The target is an ABC transporter from Aquifex aeolicus, possibly a single domain of it.

Target sequence: MNFKAVIKEVRLKSEHGYTNNFPSGDTLFIELDVEAKEDLQDVVAGILIRDRFGQDIFGINTYLMEKKVELKKGKYLFTFKMPLNLAPGKYTLTVALHKGMDHAQECYHWIDNVCNFEVNGFKKEQFVGVCYLPTEFNYRKIPKLHHHHHH

Starting minibinder sequence: SRFDRIMRRVYRGLLRVLRRRGLLSRRRRRRLRREFRAFREYARESFGDRIDRDREVLRRVAREFVSGSLYMISGLSRRDRRAIVRELMRLV

Structure prediction before any mutation:
């Protein structure tokens, strides 16, 4: 890590204020206070959510979102907003800033397990398993096949 | 300072672990030295004198250094990275 850009603070927020506790289906805001120490092009910011066993649950970054990020020297607020469609449980957050899609070439700052959060109960759809996948259900009776020439 | 002493111990430990696992080349050692220097500057700027006064801050900073350094190293499983972090944090 070379710290040409620095993550100064990470905060978690619902629509009702700062919190590290959410019901499933709530809106999660992840705020990163970022300082660019110089002018930087092709900046990629990313997040990764893991469960309490260290399993990767969901990761995304500005490159995958097709959002171009260019910073002049200065301070910024980065915000990731998502529906938190995760099952109740304990989770960790990892955050990163790097140049371009290949983080192995130049990493500005990477903080593993920068904070924890909990999901408790359900705000919206109840489900079992790991996460909610929007699902539609319908049914119809299959007509009985009729042969008029015999039987 | 207490920070400098402990971070140098952790840095040397990291090099030992990587050498033991066949993951320490001359190029990687040079990169890690450069990154260790940069990390110390970042830590002093970000945490000020708390890094010497507050043991929990020092432990958090040391863990960030180890985890961040391992993040850039291919050839380590997630399990291996966690094990190395635990080993090196015993030096703090």
């Amino acid at each position: 890590m070379n710290f040409k850009a620095v993550i100064k603070e990470v905060r978690l927020k619902s629509e009702h204020g700062y919190t590290n506790n959410f019901p499933s289906g709530d809106t999660l805001f992840i705020e990163l206070d970022v300082e660019a120490k110089e002018d930087l092009q092709d900046v990629v910011a990313g997040i990764l959510i893991r469960d309490r066993f260290g399993q990767d649950i969901f990761g995304i970054n500005t490159y995958l979102m097709e959002k171009k990020v260019e910073l002049k020297k200065g301070k910024y607020l980065f915000t990731f907003k998502m529906p938190l469609n995760l099952a109740p449980g304990k989770y960790t957050l990892t955050v990163a800033l790097h140049k371009g899609m290949d983080h192995a070439q130049e990493c500005y700052h990477w903080i593993d397990n920068v904070c924890n959060f909990e999901v408790n109960g359900f705000k919206k759809e109840q489900f079992v398993g790991v996460c909610y996948l929007p699902t539609e259900f319908n049914y119809r009776k299959i007509p009985k096949l009729h042969h008029h020439h015999h039987h | 300072s207490r920070f400098d002493r402990i971070m140098r111990r952790v840095y040397r430990g990291l090099l030992r672990v990587l050498r033991r696992r066949g993951l320490l080349s001359r190029r990687r050692r040079r990169r890690l030295r450069r990154e260790f220097r940069a990390f110390r500057e970042y830590a002093r700027e970000s945490f000020g004198d708390r890094i010497d006064r507050d043991r929990e801050v020092l432990r958090r900073v040391a863990r960030e250094f180890v985890s961040g350094s391992l993040y850039m190293i291919s050839g380590l499983s997630r399990r291996d990275r966690r094990a190395i972090v635990r080993e090196l944090m015993r030096l703090v």

None of these binders has been made or tested, and all structures and binding effects are computed predictions.

## Step 1: A38I

The starting design is the first template, the best design so far, on which changes are made. A38I enlarges an alanine in binder helix 2 that grazes the target's M1 and F3. Predicted binding is weaker. The isoleucine does rest against F3, so the contacts do not explain the loss, and A38 stays.

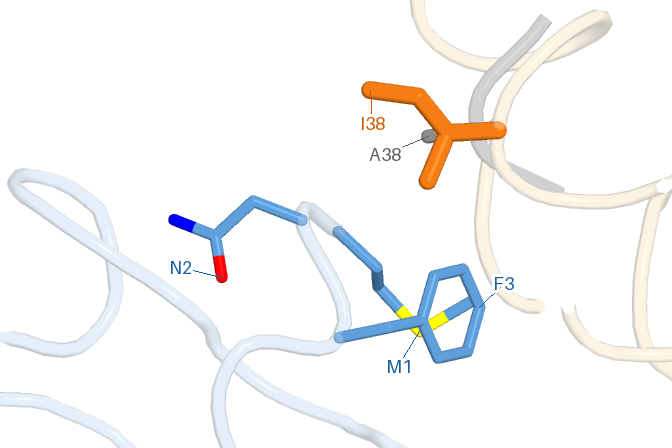
A38I beside target M1, N2 and F3, with the old side chain gray, the new one orange and target residues blue. Each close-up shows one of several predicted models, with close polar atoms joined by dashes; the discussion ignores those that don't recur across predictions.

## Step 2: A38Q, F39H, Y71V and R78N

A38Q comes with F39H, Y71V and R78N. F39 lies against target F3, and Y71 in helix 4 against target H103, C107 and W110. R78 in helix 5 forms a salt bridge with target D56 and hydrogen-bonds to the G54 backbone, close to the like-charged R50.

The modelled interface deteriorates. Q38 meets N2 and H39 still touches F3, but V71 loses C107, and N78 keeps only a hydrogen bond to D56. Shorter side chains may leave the surface less well covered, though no single change can be blamed. All are discarded.

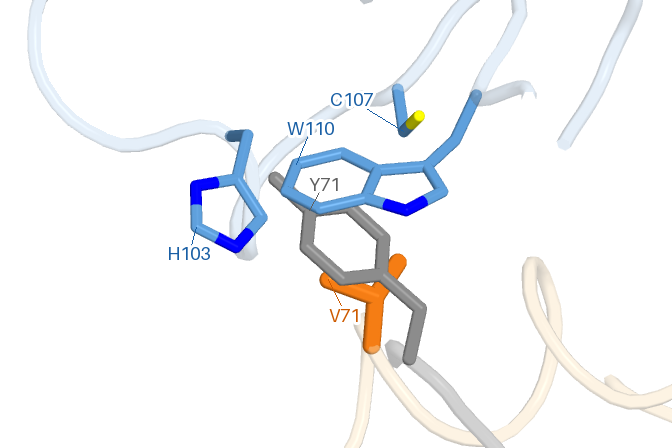
Y71V with target H103, C107 and W110.

## Step 3: E45D

E45D shortens a helix 2 glutamate that pairs with the target's K37 while sitting near the target's negatively charged E35. Predicted binding is essentially unchanged. D45 has no persistent contact, and binder A38 settles against F3. Losing both an attraction and a repulsion may roughly cancel out. The template keeps E45.

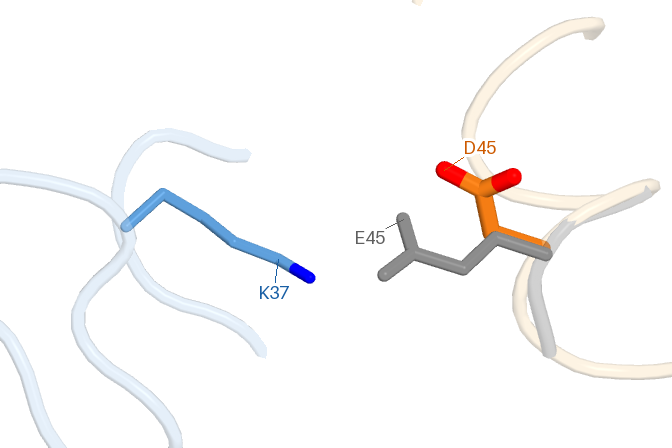
E45D with target K37.

## Step 4: E35L, A38V, F39L and Y42Q

E35L, A38V, F39L and Y42Q all fall in helix 2. Binder E35 touches target M1 and hydrogen-bonds to its backbone, while A38 and F39 face F3. Y42 lies against target F3, V6 and H109, and hydrogen-bonds to the histidine.

The calculation strongly disfavors the set and finds no reliable binding arrangement. Removing both aromatic rings from around F3 is a plausible cause, but the effects cannot be separated. The template stands.

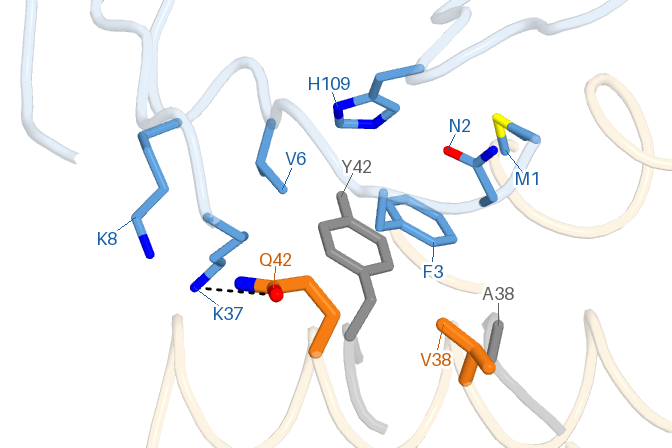
Y42Q and A38V with target M1, N2, F3, V6, K8, K37 and H109.

## Step 5: E35K, E45R, E64K and R82N

E35K, E45R and E64K reverse three binder charges, and R82N removes another. E35 and E45 contact target M1 and K37, E64 in helix 4 hydrogen-bonds to target H109, and R82 in helix 5 brushes target F53.

This variant is predicted to bind far worse and cannot be placed with confidence. Extra positive charge on an arginine-rich binder may be unwelcome, particularly opposite K37. None of the changes is kept.

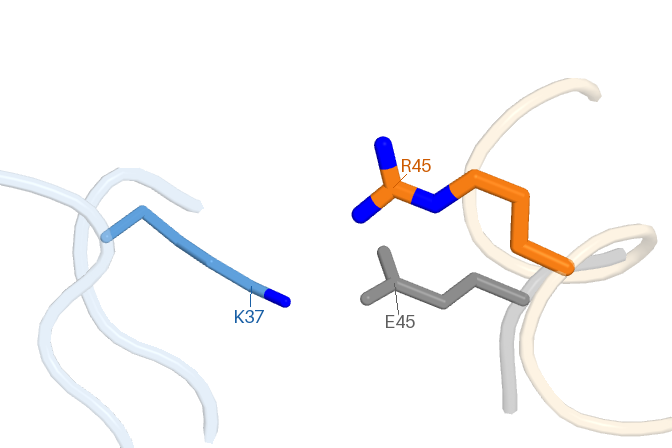
E45R near target K37, with the variant laid onto the earlier design's pose.

## Step 6: M72A

M72A trims a helix 4 methionine that lies against the target's A104 and C107. Predicted binding weakens. The alanine makes no lasting contact, although binder A38 gains one with F3. A methyl group is probably too short to cover the surface that methionine reaches, and M72 remains.

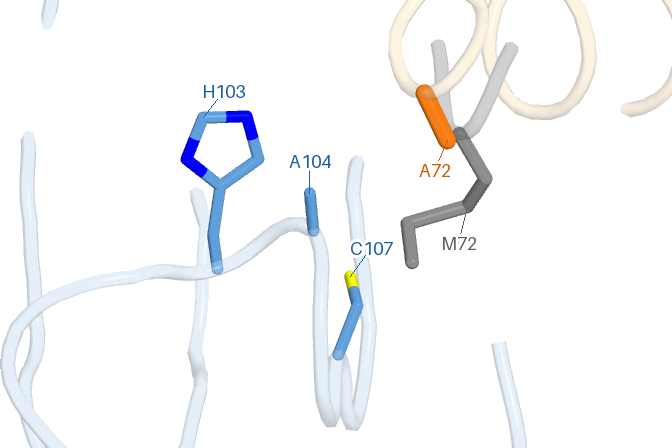
M72A with target H103, A104 and C107.

## Step 7: E35R

E35R replaces the binder glutamate that hydrogen-bonds to the backbone of target M1. The modelled interface deteriorates sharply, leaving the binder's position uncertain. M1 begins the target chain, where a free amino group would be positively charged, so a long, positive side chain may suit the spot poorly. The change is dropped.

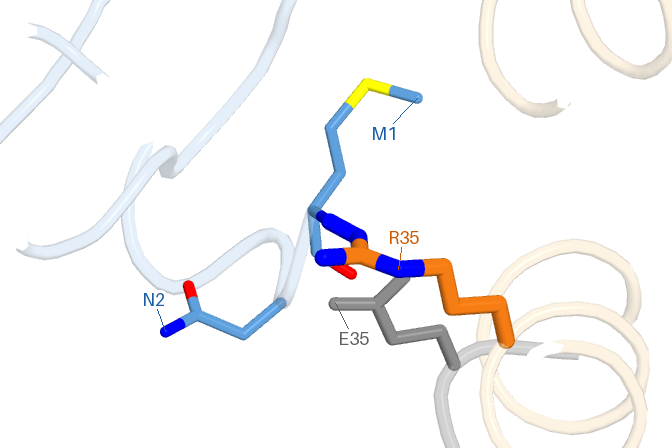
E35R with target M1 and N2.

## Step 8: E45F

E45F puts an aromatic ring in place of the binder's partner for target K37. Predicted binding is much weaker, and no dependable pose emerges. Aspartate gives up the same salt bridge at no clear cost, so the likelier problem is a bulky, nonpolar ring among charged residues. E45 is retained.

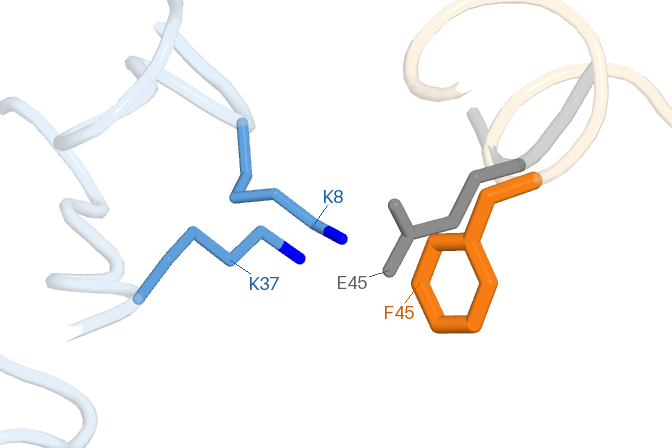
E45F with target K8 and K37.

## Step 9: S46Q

S46Q lengthens a helix 2 serine that only just reaches K8, on a target strand. The variant is predicted to bind better. Q46 hydrogen-bonds to both the backbone and the side chain of K8. Glutamine apparently spans a gap that serine cannot, with an amide able to donate and accept hydrogen bonds. This design becomes the template.

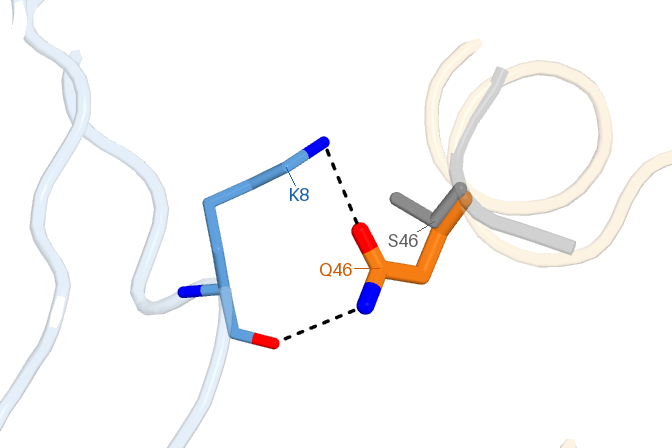
S46Q with target K8.

## Step 10: R78Y

R78Y replaces the binder arginine that pairs with target D56 and sits near target R50. The change is strongly disfavored by the calculation, which gives no trustworthy pose. Any relief of repulsion from R50 seems insufficient, in this template, to offset the lost salt bridge. R78 is kept.

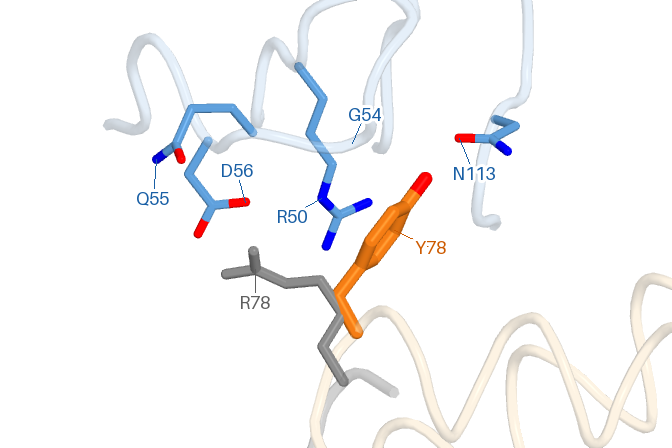
R78Y with target R50, G54, Q55, D56 and N113.

## Step 11: E64G

E64G removes the binder side chain that hydrogen-bonds to target H109. Predicted binding falls steeply, and the complex is no longer confidently modelled. Glycine cannot make that bond, and its flexibility may also destabilize helix 4. The template is unchanged.

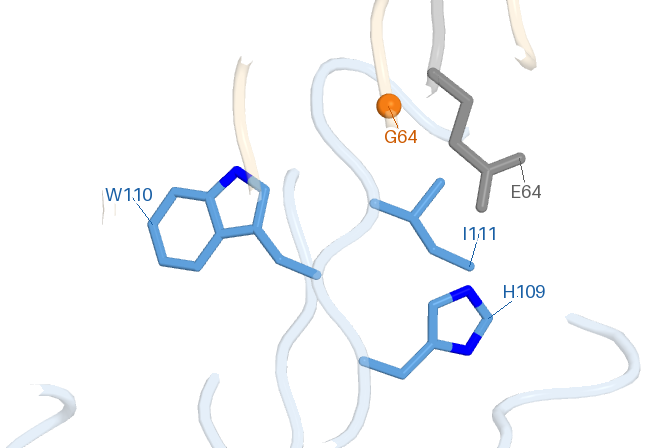
E64G with target H109, W110 and I111.

## Step 12: M72A

M72A is now made in the Q46 template, where the methionine still touches target A104 and C107. The variant is predicted to bind worse. A72 again makes no stable contact. Binder E64 and S67 gain contacts with target I111 and D112, but these apparently do not compensate, so methionine stays.

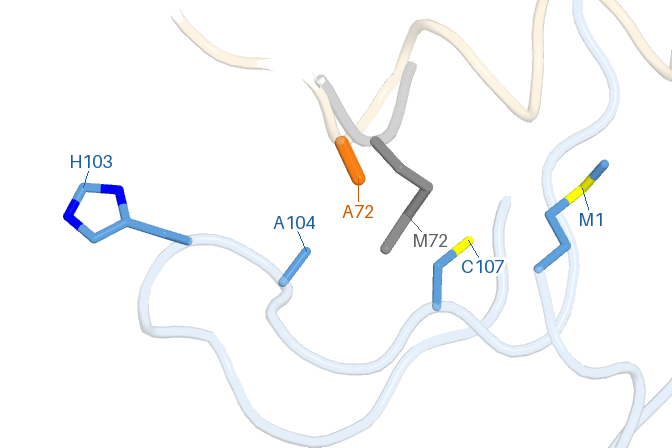
M72A with target M1, H103, A104 and C107.

## Step 13: Y42R

Y42R exchanges the binder tyrosine that lies against target F3, V6 and H109 for a charged residue. The calculation heavily disfavors it and yields no convincing placement. Arginine probably fits poorly on a largely nonpolar patch that suits a flat ring. Y42 stays.

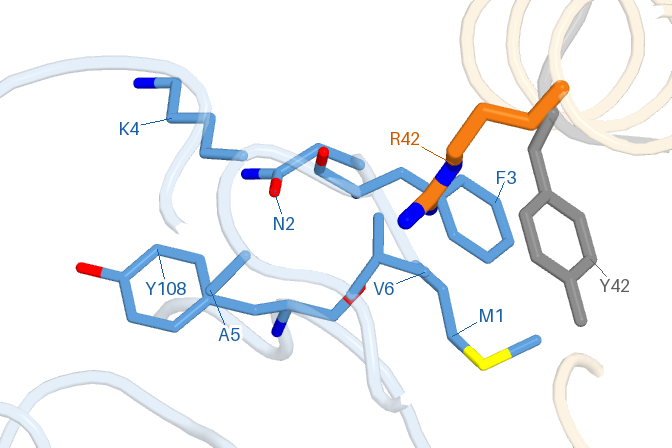
Y42R near target M1, F3 and V6, with the variant laid onto the earlier design's pose.

## Step 14: E35V, Y71H, R78Y and R82Q

E35V, Y71H, R78Y and R82Q are made together. Beforehand, binder E35 bonds to the target's M1 backbone, Y71 covers H103, C107 and W110, and R78 pairs with D56 near R50. R82 has no regular partner.

The modelled interface improves, and this design becomes the template. V35 only skims M1, and Q82 makes no steady contact. H71 touches H103 and W110 and hydrogen-bonds to H103, while Y78 lies against R50 and G54. Elsewhere, binder Q46, E64 and S67 come to rest against target K8, I111 and D112, and M72 loses A104.

No single change can take the credit. R78Y alone is strongly disfavored, so its effect appears to depend on the accompanying changes. The hydrogen bond to M1 also proves dispensable in this setting.

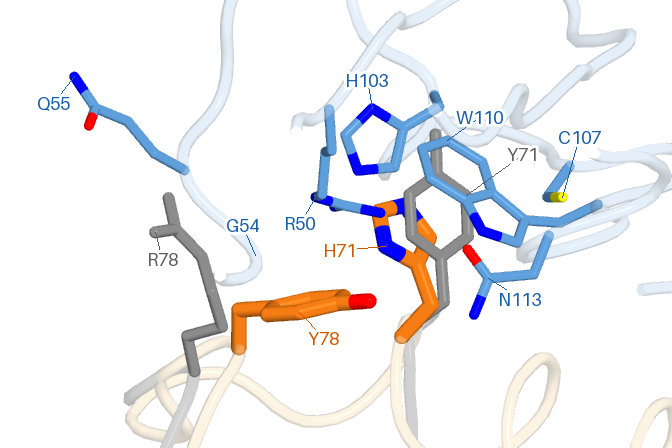
Y71H and R78Y with target R50, G54, H103, C107, W110 and N113.

## Step 15: Y42M

Y42M offers a flexible, nonpolar side chain in place of the ring against target F3, V6 and H109. Predicted binding is far weaker. M42 reaches F3 and V6 but not H109. Binder R81 gains a salt bridge to target D112, yet Q46 loses a hydrogen bond to K8, H71 loses its bond to H103, and S67 leaves D112.

Nonpolar character alone seems insufficient: the tyrosine may hold the binder in register for its other contacts. It remains in the template.

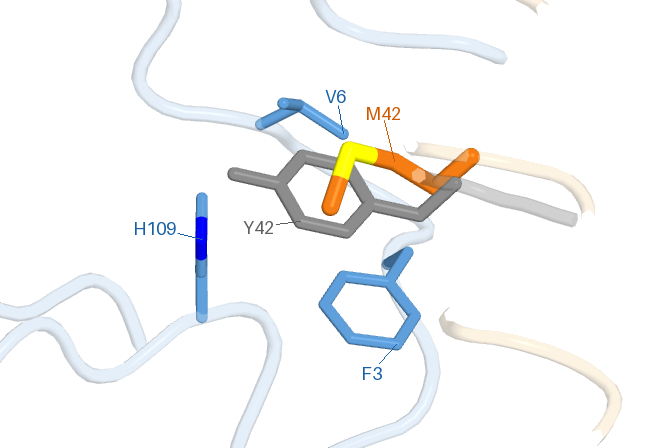
Y42M with target F3, V6 and H109.

## Step 16: H71T

H71T shrinks the binder residue that touches target H103 and W110 and hydrogen-bonds to H103. The calculation favors the change, and it is carried forward. T71 contacts only W110, but target D112 gains a hydrogen bond from binder S67 and a salt bridge from R81.

The smaller residue may let helices 4 and 5 settle toward D112. The similarly sized valine is part of the disfavored set in step 2, where other changes obscure its effect.

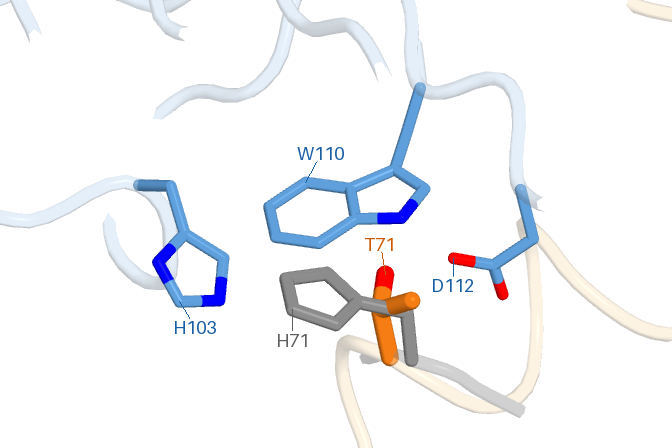
H71T with target H103, W110 and D112.

## Step 17: Y78F

Y78F removes the hydroxyl from a binder tyrosine that now lies against target R50 and G54 and hydrogen-bonds to N113. The variant is predicted to bind much worse. F78 touches F53 and G54 instead, and the bonds from binder S67 and R81 to target D112 disappear. The hydroxyl probably anchors the ring at N113 and so supports the neighboring polar contacts. Y78 is kept.

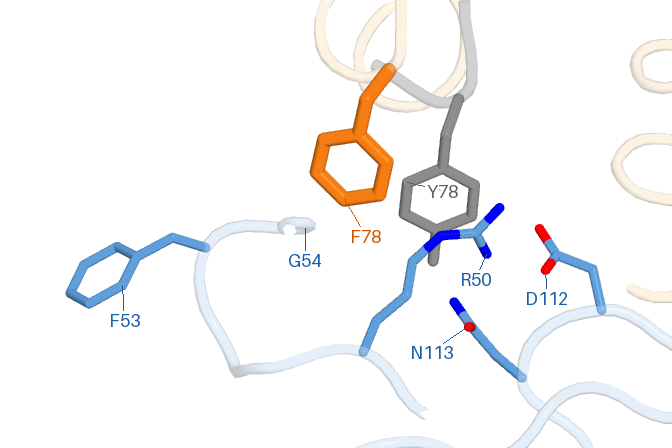
Y78F with target R50, F53, G54, D112 and N113.

## The final design

The best design comes from step 16 and carries E35V, S46Q, Y71T, R78Y and R82Q. It is predicted to bind far better than the starting design, with a confidently modelled interface.

Final sequence: SRFDRIMRRVYRGLLRVLRRRGLLSRRRRRRLRRVFRAFREYAREQFGDRIDRDREVLRRVAREFVSGSLTMISGLSYRDRQAIVRELMRLV

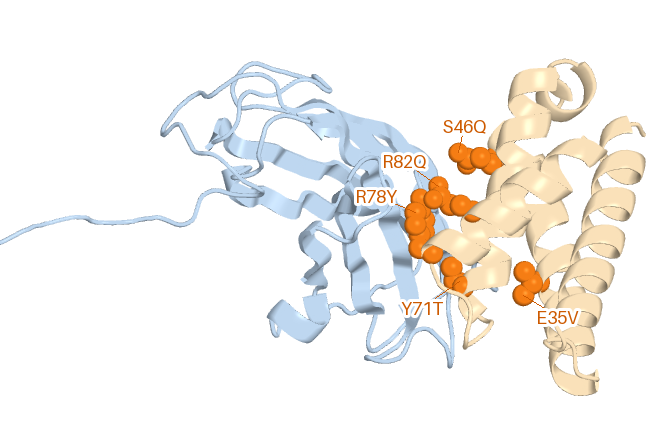
The final complex, with the target pale blue, the binder pale orange and side chains that differ from the start as orange spheres.

## What the target wants

On binder helix 2, the predictions favor tyrosine at 42, spanning target F3, V6 and H109, with A38 and F39 beside F3. Position 46 benefits from an amide long enough to hydrogen-bond to target K8. Position 45 accepts either acidic residue, and 35 tolerates valine in the combination tried.

On helices 4 and 5, the favored arrangement has E64 bonded to target H109, a small threonine at 71 against W110, and S67 and R81 engaging D112. In that setting, position 78 needs the tyrosine hydroxyl that reaches target N113. Methionine is preferred to alanine at 72 in both templates tried, although it is not among the final design's main contacts.

The calculations argue against arginine at 35, isoleucine at 38, arginine or methionine at 42, phenylalanine at 45 or 78, glycine at 64, and tyrosine at 78 introduced without the accompanying changes.